# Reading a minibinder's interface with an ABM domain protein

The starting design is an 87-residue helical minibinder that rests its first two helices against the target, an ABM domain-containing protein from Pseudomonadota. Every structure and binding outcome here is a computational prediction, and none comes from an experiment.

Target sequence: MIYVVATTKVKPEHRAAYVAGAKDCIAETRKEKGCVAYDLHGSVSDPDTFVFVERWESHDDLAAHRLTPHLKAWRALSGPFKASPTNIEVIIGGEVQKLTS

Starting binder sequence: SRRRLRRAYGRYERVAYKADDLVDELGLDDDPEARRAEAILIQIARQLARIERALRRGRDPRRQRRRVRRLLARIARAVARLERRRQ

This is the structural model for those sequences.
Amino acid sequence: MIYVVATTKVKPEHRAAYVAGAKDCIAETRKEKGCVAYDLHGSVSDPDTFVFVERWESHDDLAAHRLTPHLKAWRALSGPFKASPTNIEVIIGGEVQKLTS
Amino acid sequence: SRRRLRRAYGRYERVAYKADDLVDELGLDDDPEARRAEAILIQIARQLARIERALRRGRDPRRQRRRVRRLLARIARAVARLERRRQ
């Protein structure tokens, strides 16, 4: 199980376009082999910060994702909307405890 | 081994994300050097997928692992060249 956390700060004037433009990439990515979870989340403490939280079954599935037309289209669309480079954390290995509160 | 494959994917992912961020930051989508870097990244991903398939079939693709190691060295240098253009 591979977790990816991708955090992006967007330019305020492009926030709505960023959110709207992500929907196609999310829908198409969820159809990919090995995509367990893929969604965009907004920060409640900073309305211009957004986080993709992703889960992939394998590194090969994640590598194939990078080559998809919908991810390439998303990078092209969203690049001008970013206030700074996306911070990406790829979490490999380790134990995952699933707990409910 | 699958552990070596996992480490190779981790190195690929780190350099691929860094290259993508530089291209986006510097507006180099059509730049020849950026396009060459992308071609190397595509080759690495294809070779890693071939290695994974070979391991599932009980084969040990040592020649392909050596090729990936060389390609990873090449992409690291290519990304370093792109990074120097930031300044």
């Amino acid at each position: 199980m591979i977790y990816v956390v991708a955090t992006t700060k967007v330019k305020p004037e492009h926030r709505a376009a960023y959110v709207a433009g992500a929907k196609d990439c999310i829908a198409e990515t969820r159809k990919e082999k090995g995509c367990v979870a893929y969604d965009l989340h907004g920060s409640v403490s900073d309305p211009d910060t957004f986080v993709f939280v992703e889960r992939w079954e394998s590194h090969d599935d994640l590598a194939a994702h990078r080559l998809t037309p919908h991810l390439k289209a998303w990078r092209a669309l969203s690049g001008p909307f970013k206030a700074s480079p996306t911070n990406i954390e790829v979490i490999i290995g380790g134990e995952v405890q699933k707990l409910t509160s | 081994s699958r552990r070596r494959l996992r480490r190779a994917y981790g190195r690929y992912e780190r350099v691929a994300y860094k290259a993508d961020d530089l291209v986006d930051e510097l507006g180099l989508d059509d730049d020849p050097e950026a396009r060459r870097a992308e071609a190397i990244l595509i080759q690495i991903a294809r070779q890693l997928a071939r290695i994974e398939r070979a391991l599932r079939r009980g084969r040990d693709p040592r020649r392909q692992r050596r090729r990936v190691r060389r390609l990873l060295a090449r992409i690291a240098r290519a990304v370093a060249r792109l990074e120097r253009r930031r300044q």

Helix 1 supplies most of the interface. Near its beginning, binder R6, Y9 and E13 gather around target H59, with R6 also reaching I92 on a target strand. Further along, binder Y12, A16 and Y17 lie against target A63, R66 and I88, respectively. Binder D20 forms salt bridges with target R66 and R75, and binder D24 also pairs with R75.

From helix 2, binder E38 and L41 meet target R66, while binder E52 sits near the similarly charged target D60. Each round makes substitutions in the binder and is judged against the working design, the best version so far.

## Round 1: L41F/I42V

Predicted affinity decreases sharply with L41F/I42V. In the working design, these helix 2 residues face a target helix, L41 resting on target R66 and I42 grazing target L67. Phenylalanine may crowd the arginine, and valine shortens the reach toward the leucine. The variant cannot be placed reliably on the target, so both explanations are tentative.

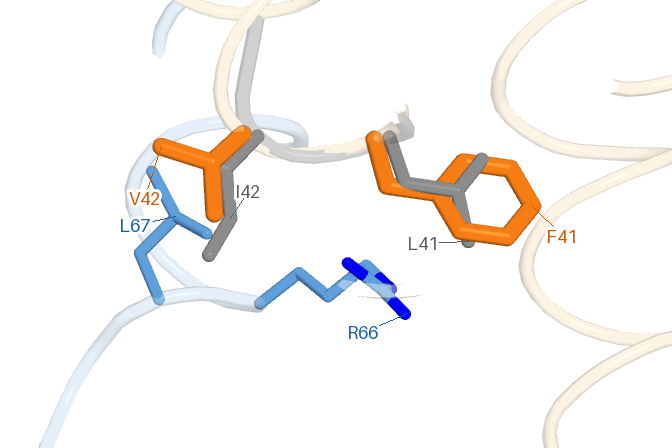
L41F/I42V overlaid on the earlier pose near target R66 and L67, with old side chains in gray, new ones in orange and target residues in blue. In every panel, a dashed line is a polar contact in that particular model; the text follows the consensus of the predictions, so the two can differ.

## Round 2: A16K/E38K

A16K/E38K ranks far worse. Both original residues face target R66, A16 through packing and E38 through a salt bridge, and the variant has no dependable binding pose. Lysines here would remove an attraction and put positive charge beside the arginine, making repulsion a likely cause.

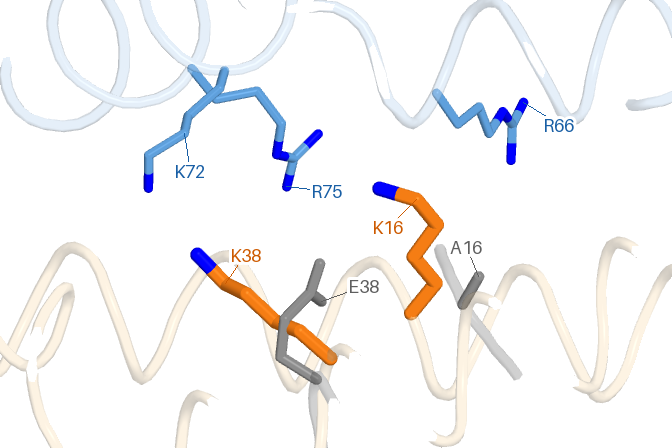
A16K/E38K with target R66, K72 and R75.

## Round 3: Y9W/A16Y

Y9W/A16Y is expected to hurt binding. Tryptophan keeps the contact with target H59 and adds target I92, while the new tyrosine lies on target R66 and hydrogen bonds to target R75.

The partners of R66 change, however. It gains a salt bridge from binder E13 and a hydrogen bond from binder Y17, but loses its salt bridges to binder D20 and E38. That exchange may cost more than the larger rings contribute.

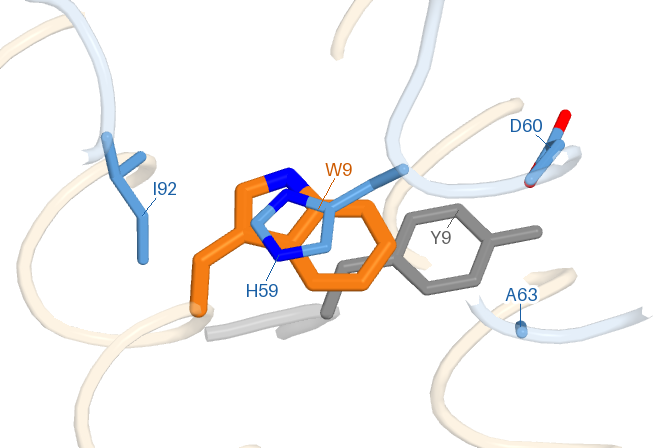
Y9W with target H59, D60, A63 and I92.

## Round 4: E52H/R65I

E52H/R65I is computed to be strongly unfavorable. Histidine removes the negative charge near target D60, which looks like a relief, yet no convincing complex emerges. Binder R65, on helix 3, has no lasting target contact to lose. The contacts do not explain this result.

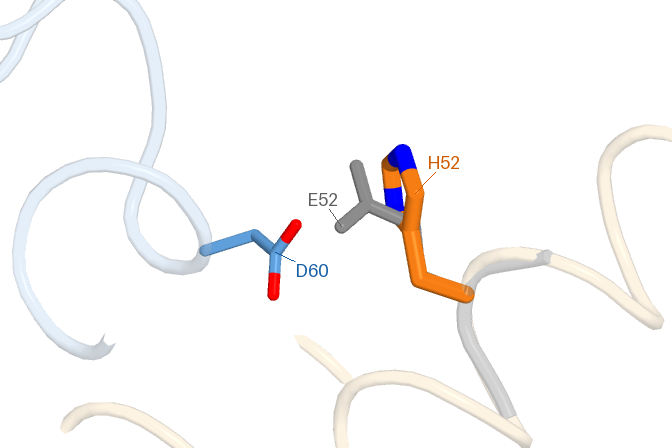
E52H overlaid on the earlier pose beside target D60.

## Round 5: D21L/E38D

With D21L/E38D, predicted affinity falls steeply. Binder D21 only brushes target K82, P85 and T86, whereas binder E38 pairs with target R66. Aspartate keeps the charge but is one carbon shorter, so it may struggle to reach. The variant's placement is uncertain, and the leucine could also be responsible.

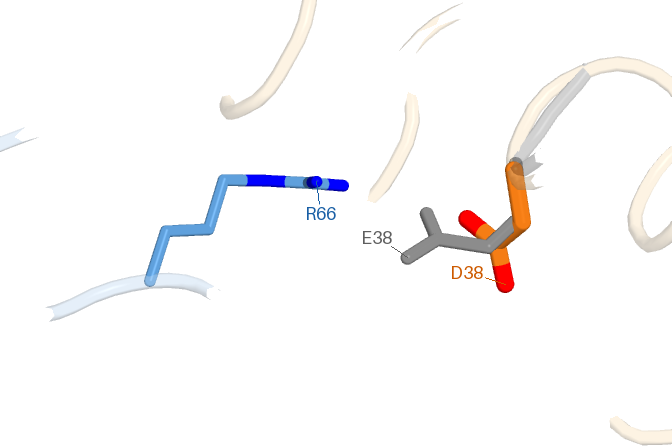
E38D overlaid on the earlier pose beside target R66.

## Round 6: Y9F

On its own, Y9F ranks worse. The ring still sits against target H59, but the salt bridge between binder E38 and target R66 disappears. Since only a hydroxyl is removed, that group seems to be useful on this ring, though its link to the salt bridge is unclear.

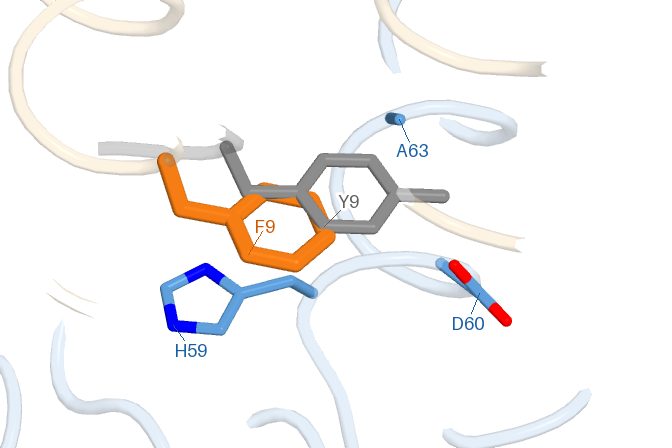
Y9F with target H59, D60 and A63.

## Round 7: Y9R/E38Q

Predicted affinity decreases with Y9R/E38Q. Arginine replaces the ring on target H59 with a charged chain, and glutamine removes the charge that pairs with target R66. Either could weaken the interface, and there is no trustworthy pose to inspect. The starting sequence remains the working design.

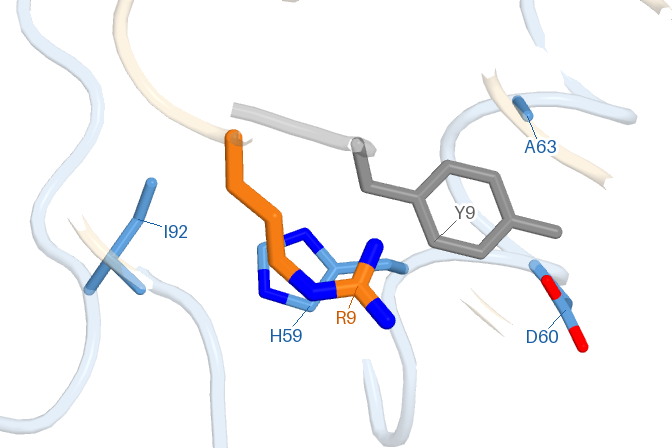
Y9R with target H59, D60, A63 and I92.

## Round 8: Y17F/E25I

Y17F/E25I ranks better and becomes the working design. Phenylalanine retains the contact with target I88 and adds V90 on the same strand. Where binder E25 had no stable partner, isoleucine now leans on target P85. Both substitutions extend the nonpolar contact along helix 1, a plausible source of the gain, though their shares cannot be separated.

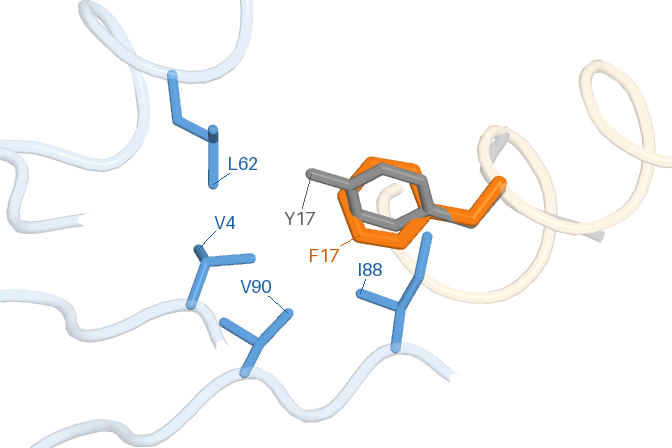
Y17F with target V4, L62, I88 and V90.

## Round 9: R6Y

R6Y is computed to be unfavorable, so arginine stays. Tyrosine touches target I92, as arginine does, and also reaches target G93. At the other end of helix 1, binder I25 loses target P85. One reading is that fitting a ring at one end of a stiff helix disturbs the other.

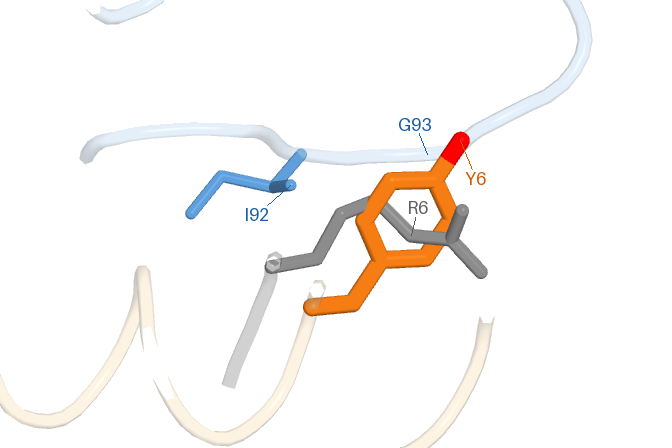
R6Y with target I92 and G93.

## Round 10: Y9M/F17Y

Y9M/F17Y brings a large increase in predicted affinity, and both substitutions are carried forward. Methionine spans target H59 and I92, where tyrosine reached only H59. Binder R6 gains target G93, and binder Y12 settles against target H59 and A63. Meanwhile, the restored Y17 keeps target I88 but gives up V90, binder D21 loses target K82 and P85, and binder I25 also leaves P85.

Because position 17 simply returns to its starting residue, methionine is the likelier contributor, although it is not tested alone. Tryptophan also reached I92 in round 3, so a slim, flexible fit may matter more than that contact itself.

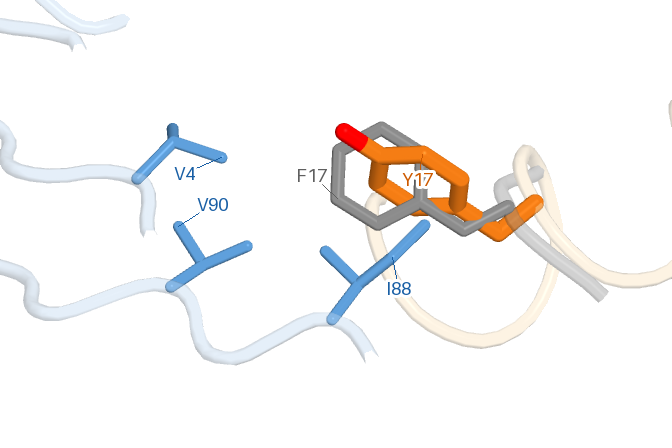
F17Y with target V4, I88 and V90.

## Round 11: M9Y/I42A

M9Y/I42A is expected to hurt considerably. Tyrosine keeps target H59 but loses I92, and alanine gives up the contact that binder I42 makes with target L67. The binder shifts: its Y12 and E13 stop packing against H59, its D21 regains target K82 and P85, and its E52 approaches the negative charge of target D60. Losing nonpolar contact on both helices probably lets it slip into a poorer position.

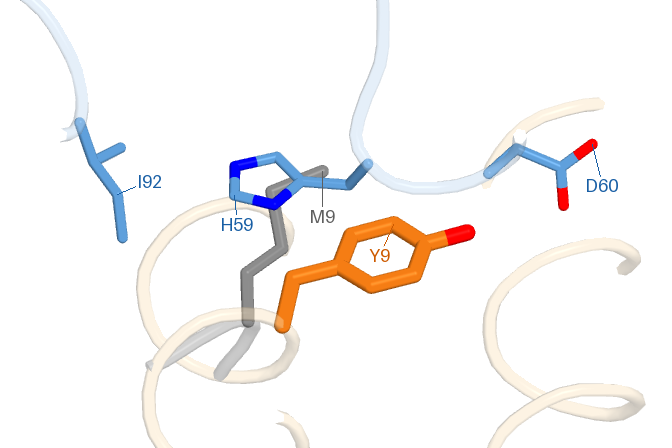
M9Y with target H59, D60 and I92.

## Round 12: A45T/A49V

The A45T/A49V variant ranks far below the working design. On helix 2, A45 skims target A63 and A49 rests against target D60. Threonine and valine both branch close to the backbone, taking more room and suiting a helix less well than alanine. Either effect could explain why no clear pose is found.

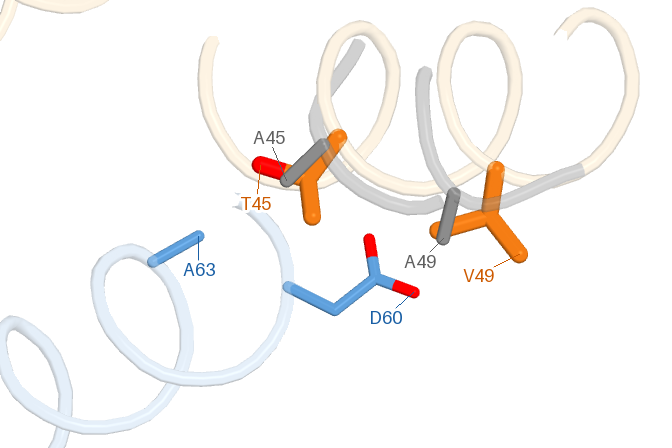
A45T/A49V with target D60 and A63.

## Round 13: A16E/L48Y

A16E/L48Y greatly decreases predicted affinity. Binder A16 lies against target R66, binder L48 only just reaches target H59, and the variant has no reliable placement. Glutamate might seem a natural partner for R66, but binder D20 and E38 already serve that arginine, so another acid may crowd and repel them. The bulkier tyrosine could also interfere.

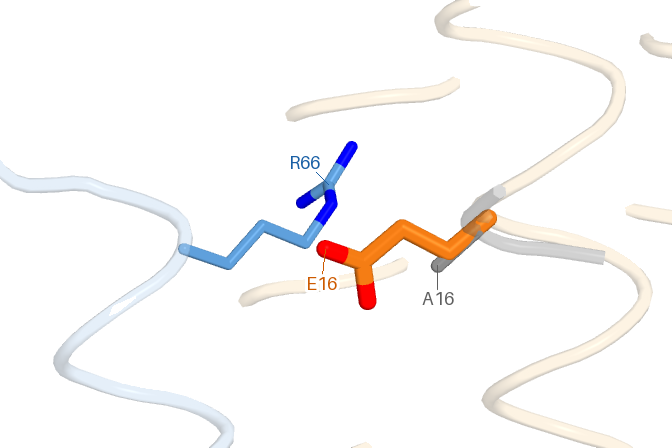
A16E overlaid on the earlier pose beside target R66.

## Round 14: A16E/D24S

A16E/D24S is computed to be highly unfavorable. Glutamate again replaces the alanine beside target R66, while serine cannot supply the salt bridge that binder D24 makes with target R75. The binding geometry is unresolved. A repeat loss casts suspicion on A16E, but removing the charge at position 24 might be enough by itself.

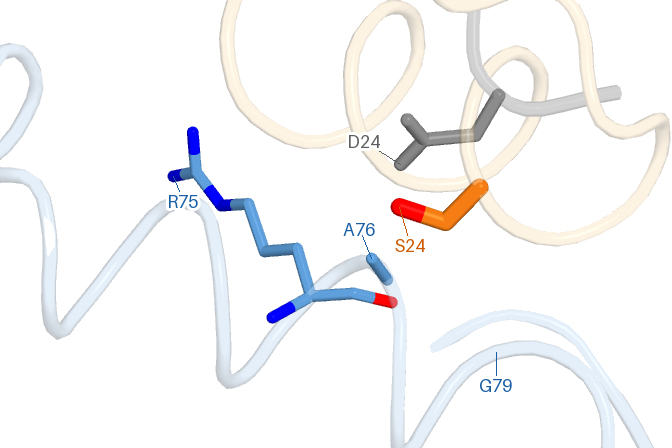
D24S with target R75, A76 and G79.

## Round 15: D24P/L48Y

D24P/L48Y ranks much worse. Proline removes the acid facing target R75 and, lacking a backbone NH, may distort helix 1. Tyrosine again adds bulk near target H59. Without a credible model of the complex, the loss cannot be assigned to either.

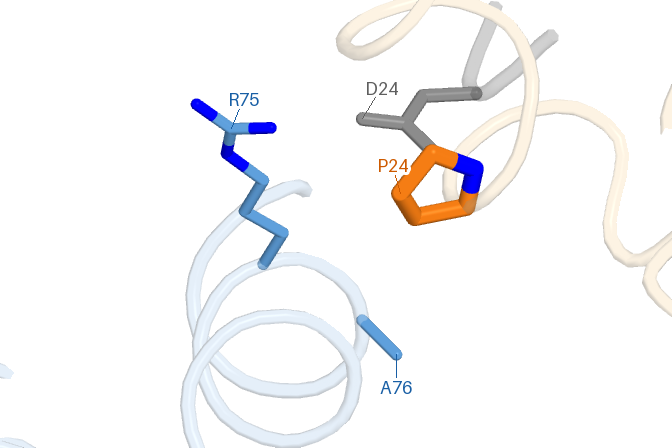
D24P with target R75 and A76.

## Round 16: V15F

Predicted affinity increases with V15F, which joins the working design. Neither valine nor phenylalanine makes a persistent target contact from this helix 1 position, so the interface offers no direct explanation. Phenylalanine may improve packing within the binder or suit the helix better than valine does.

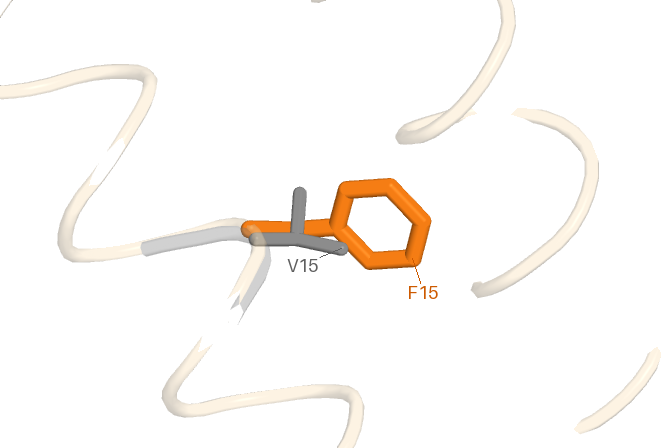
V15F, with no target residue near enough to be drawn.

## Round 17: A16D/I42W

A16D/I42W is expected to hurt badly and is not kept. Aspartate would add negative charge among the binder acids around target R66, and tryptophan would put a large ring where isoleucine meets target L67. The variant finds no well-defined pose, which is consistent with repulsion, crowding or both.

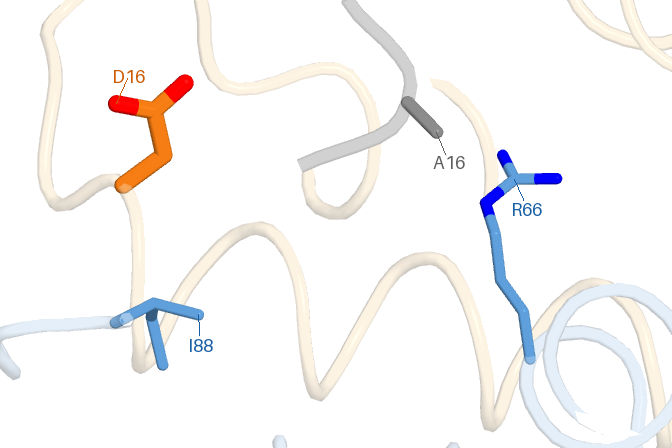
A16D overlaid on the earlier pose near target R66 and I88.

## The final design

The best design is the one from round 16, which ranks far better than the start. It carries Y9M/V15F/E25I, with position 17 back at its original tyrosine, and its interface is predicted with confidence.

Final binder sequence: SRRRLRRAMGRYERFAYKADDLVDILGLDDDPEARRAEAILIQIARQLARIERALRRGRDPRRQRRRVRRLLARIARAVARLERRRQ

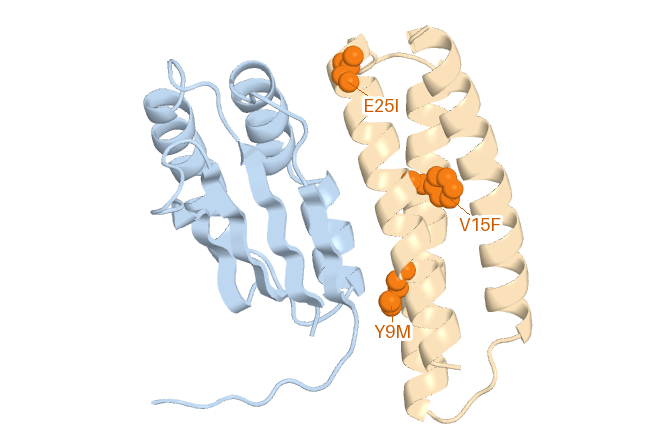
The whole final complex, with the target in pale blue, the binder in pale orange and the side chains of Y9M/V15F/E25I as orange spheres.

## What this target wants from a binder

The predictions favor close packing around target H59 and the nearby strand. Flexible methionine at binder position 9 spans target H59 and I92, flanked by binder R6, Y12 and E13, the last of which hydrogen bonds to H59. An aromatic ring at position 17 covers target I88, and both tyrosine and phenylalanine appear there in improved variants.

They also favor acids at binder positions 20, 24 and 38, facing target R66 and R75, with a small alanine at 16 among them. Every variant that changes A16, D24 or E38 ranks worse, though always with a second substitution present, and D20 is never varied. On helix 2, the preferred design keeps I42 against target L67 and alanines at 45 and 49. Away from the interface, phenylalanine at 15 is expected to help.

The clearest things to avoid are tyrosine at 6 and phenylalanine at 9, each computed to be unfavorable alone. The paired substitutions also argue against charge or bulk at 16, shortening or removing the acid at 38, losing the acid at 24, and enlarging the side chains that helix 2 presents to the target.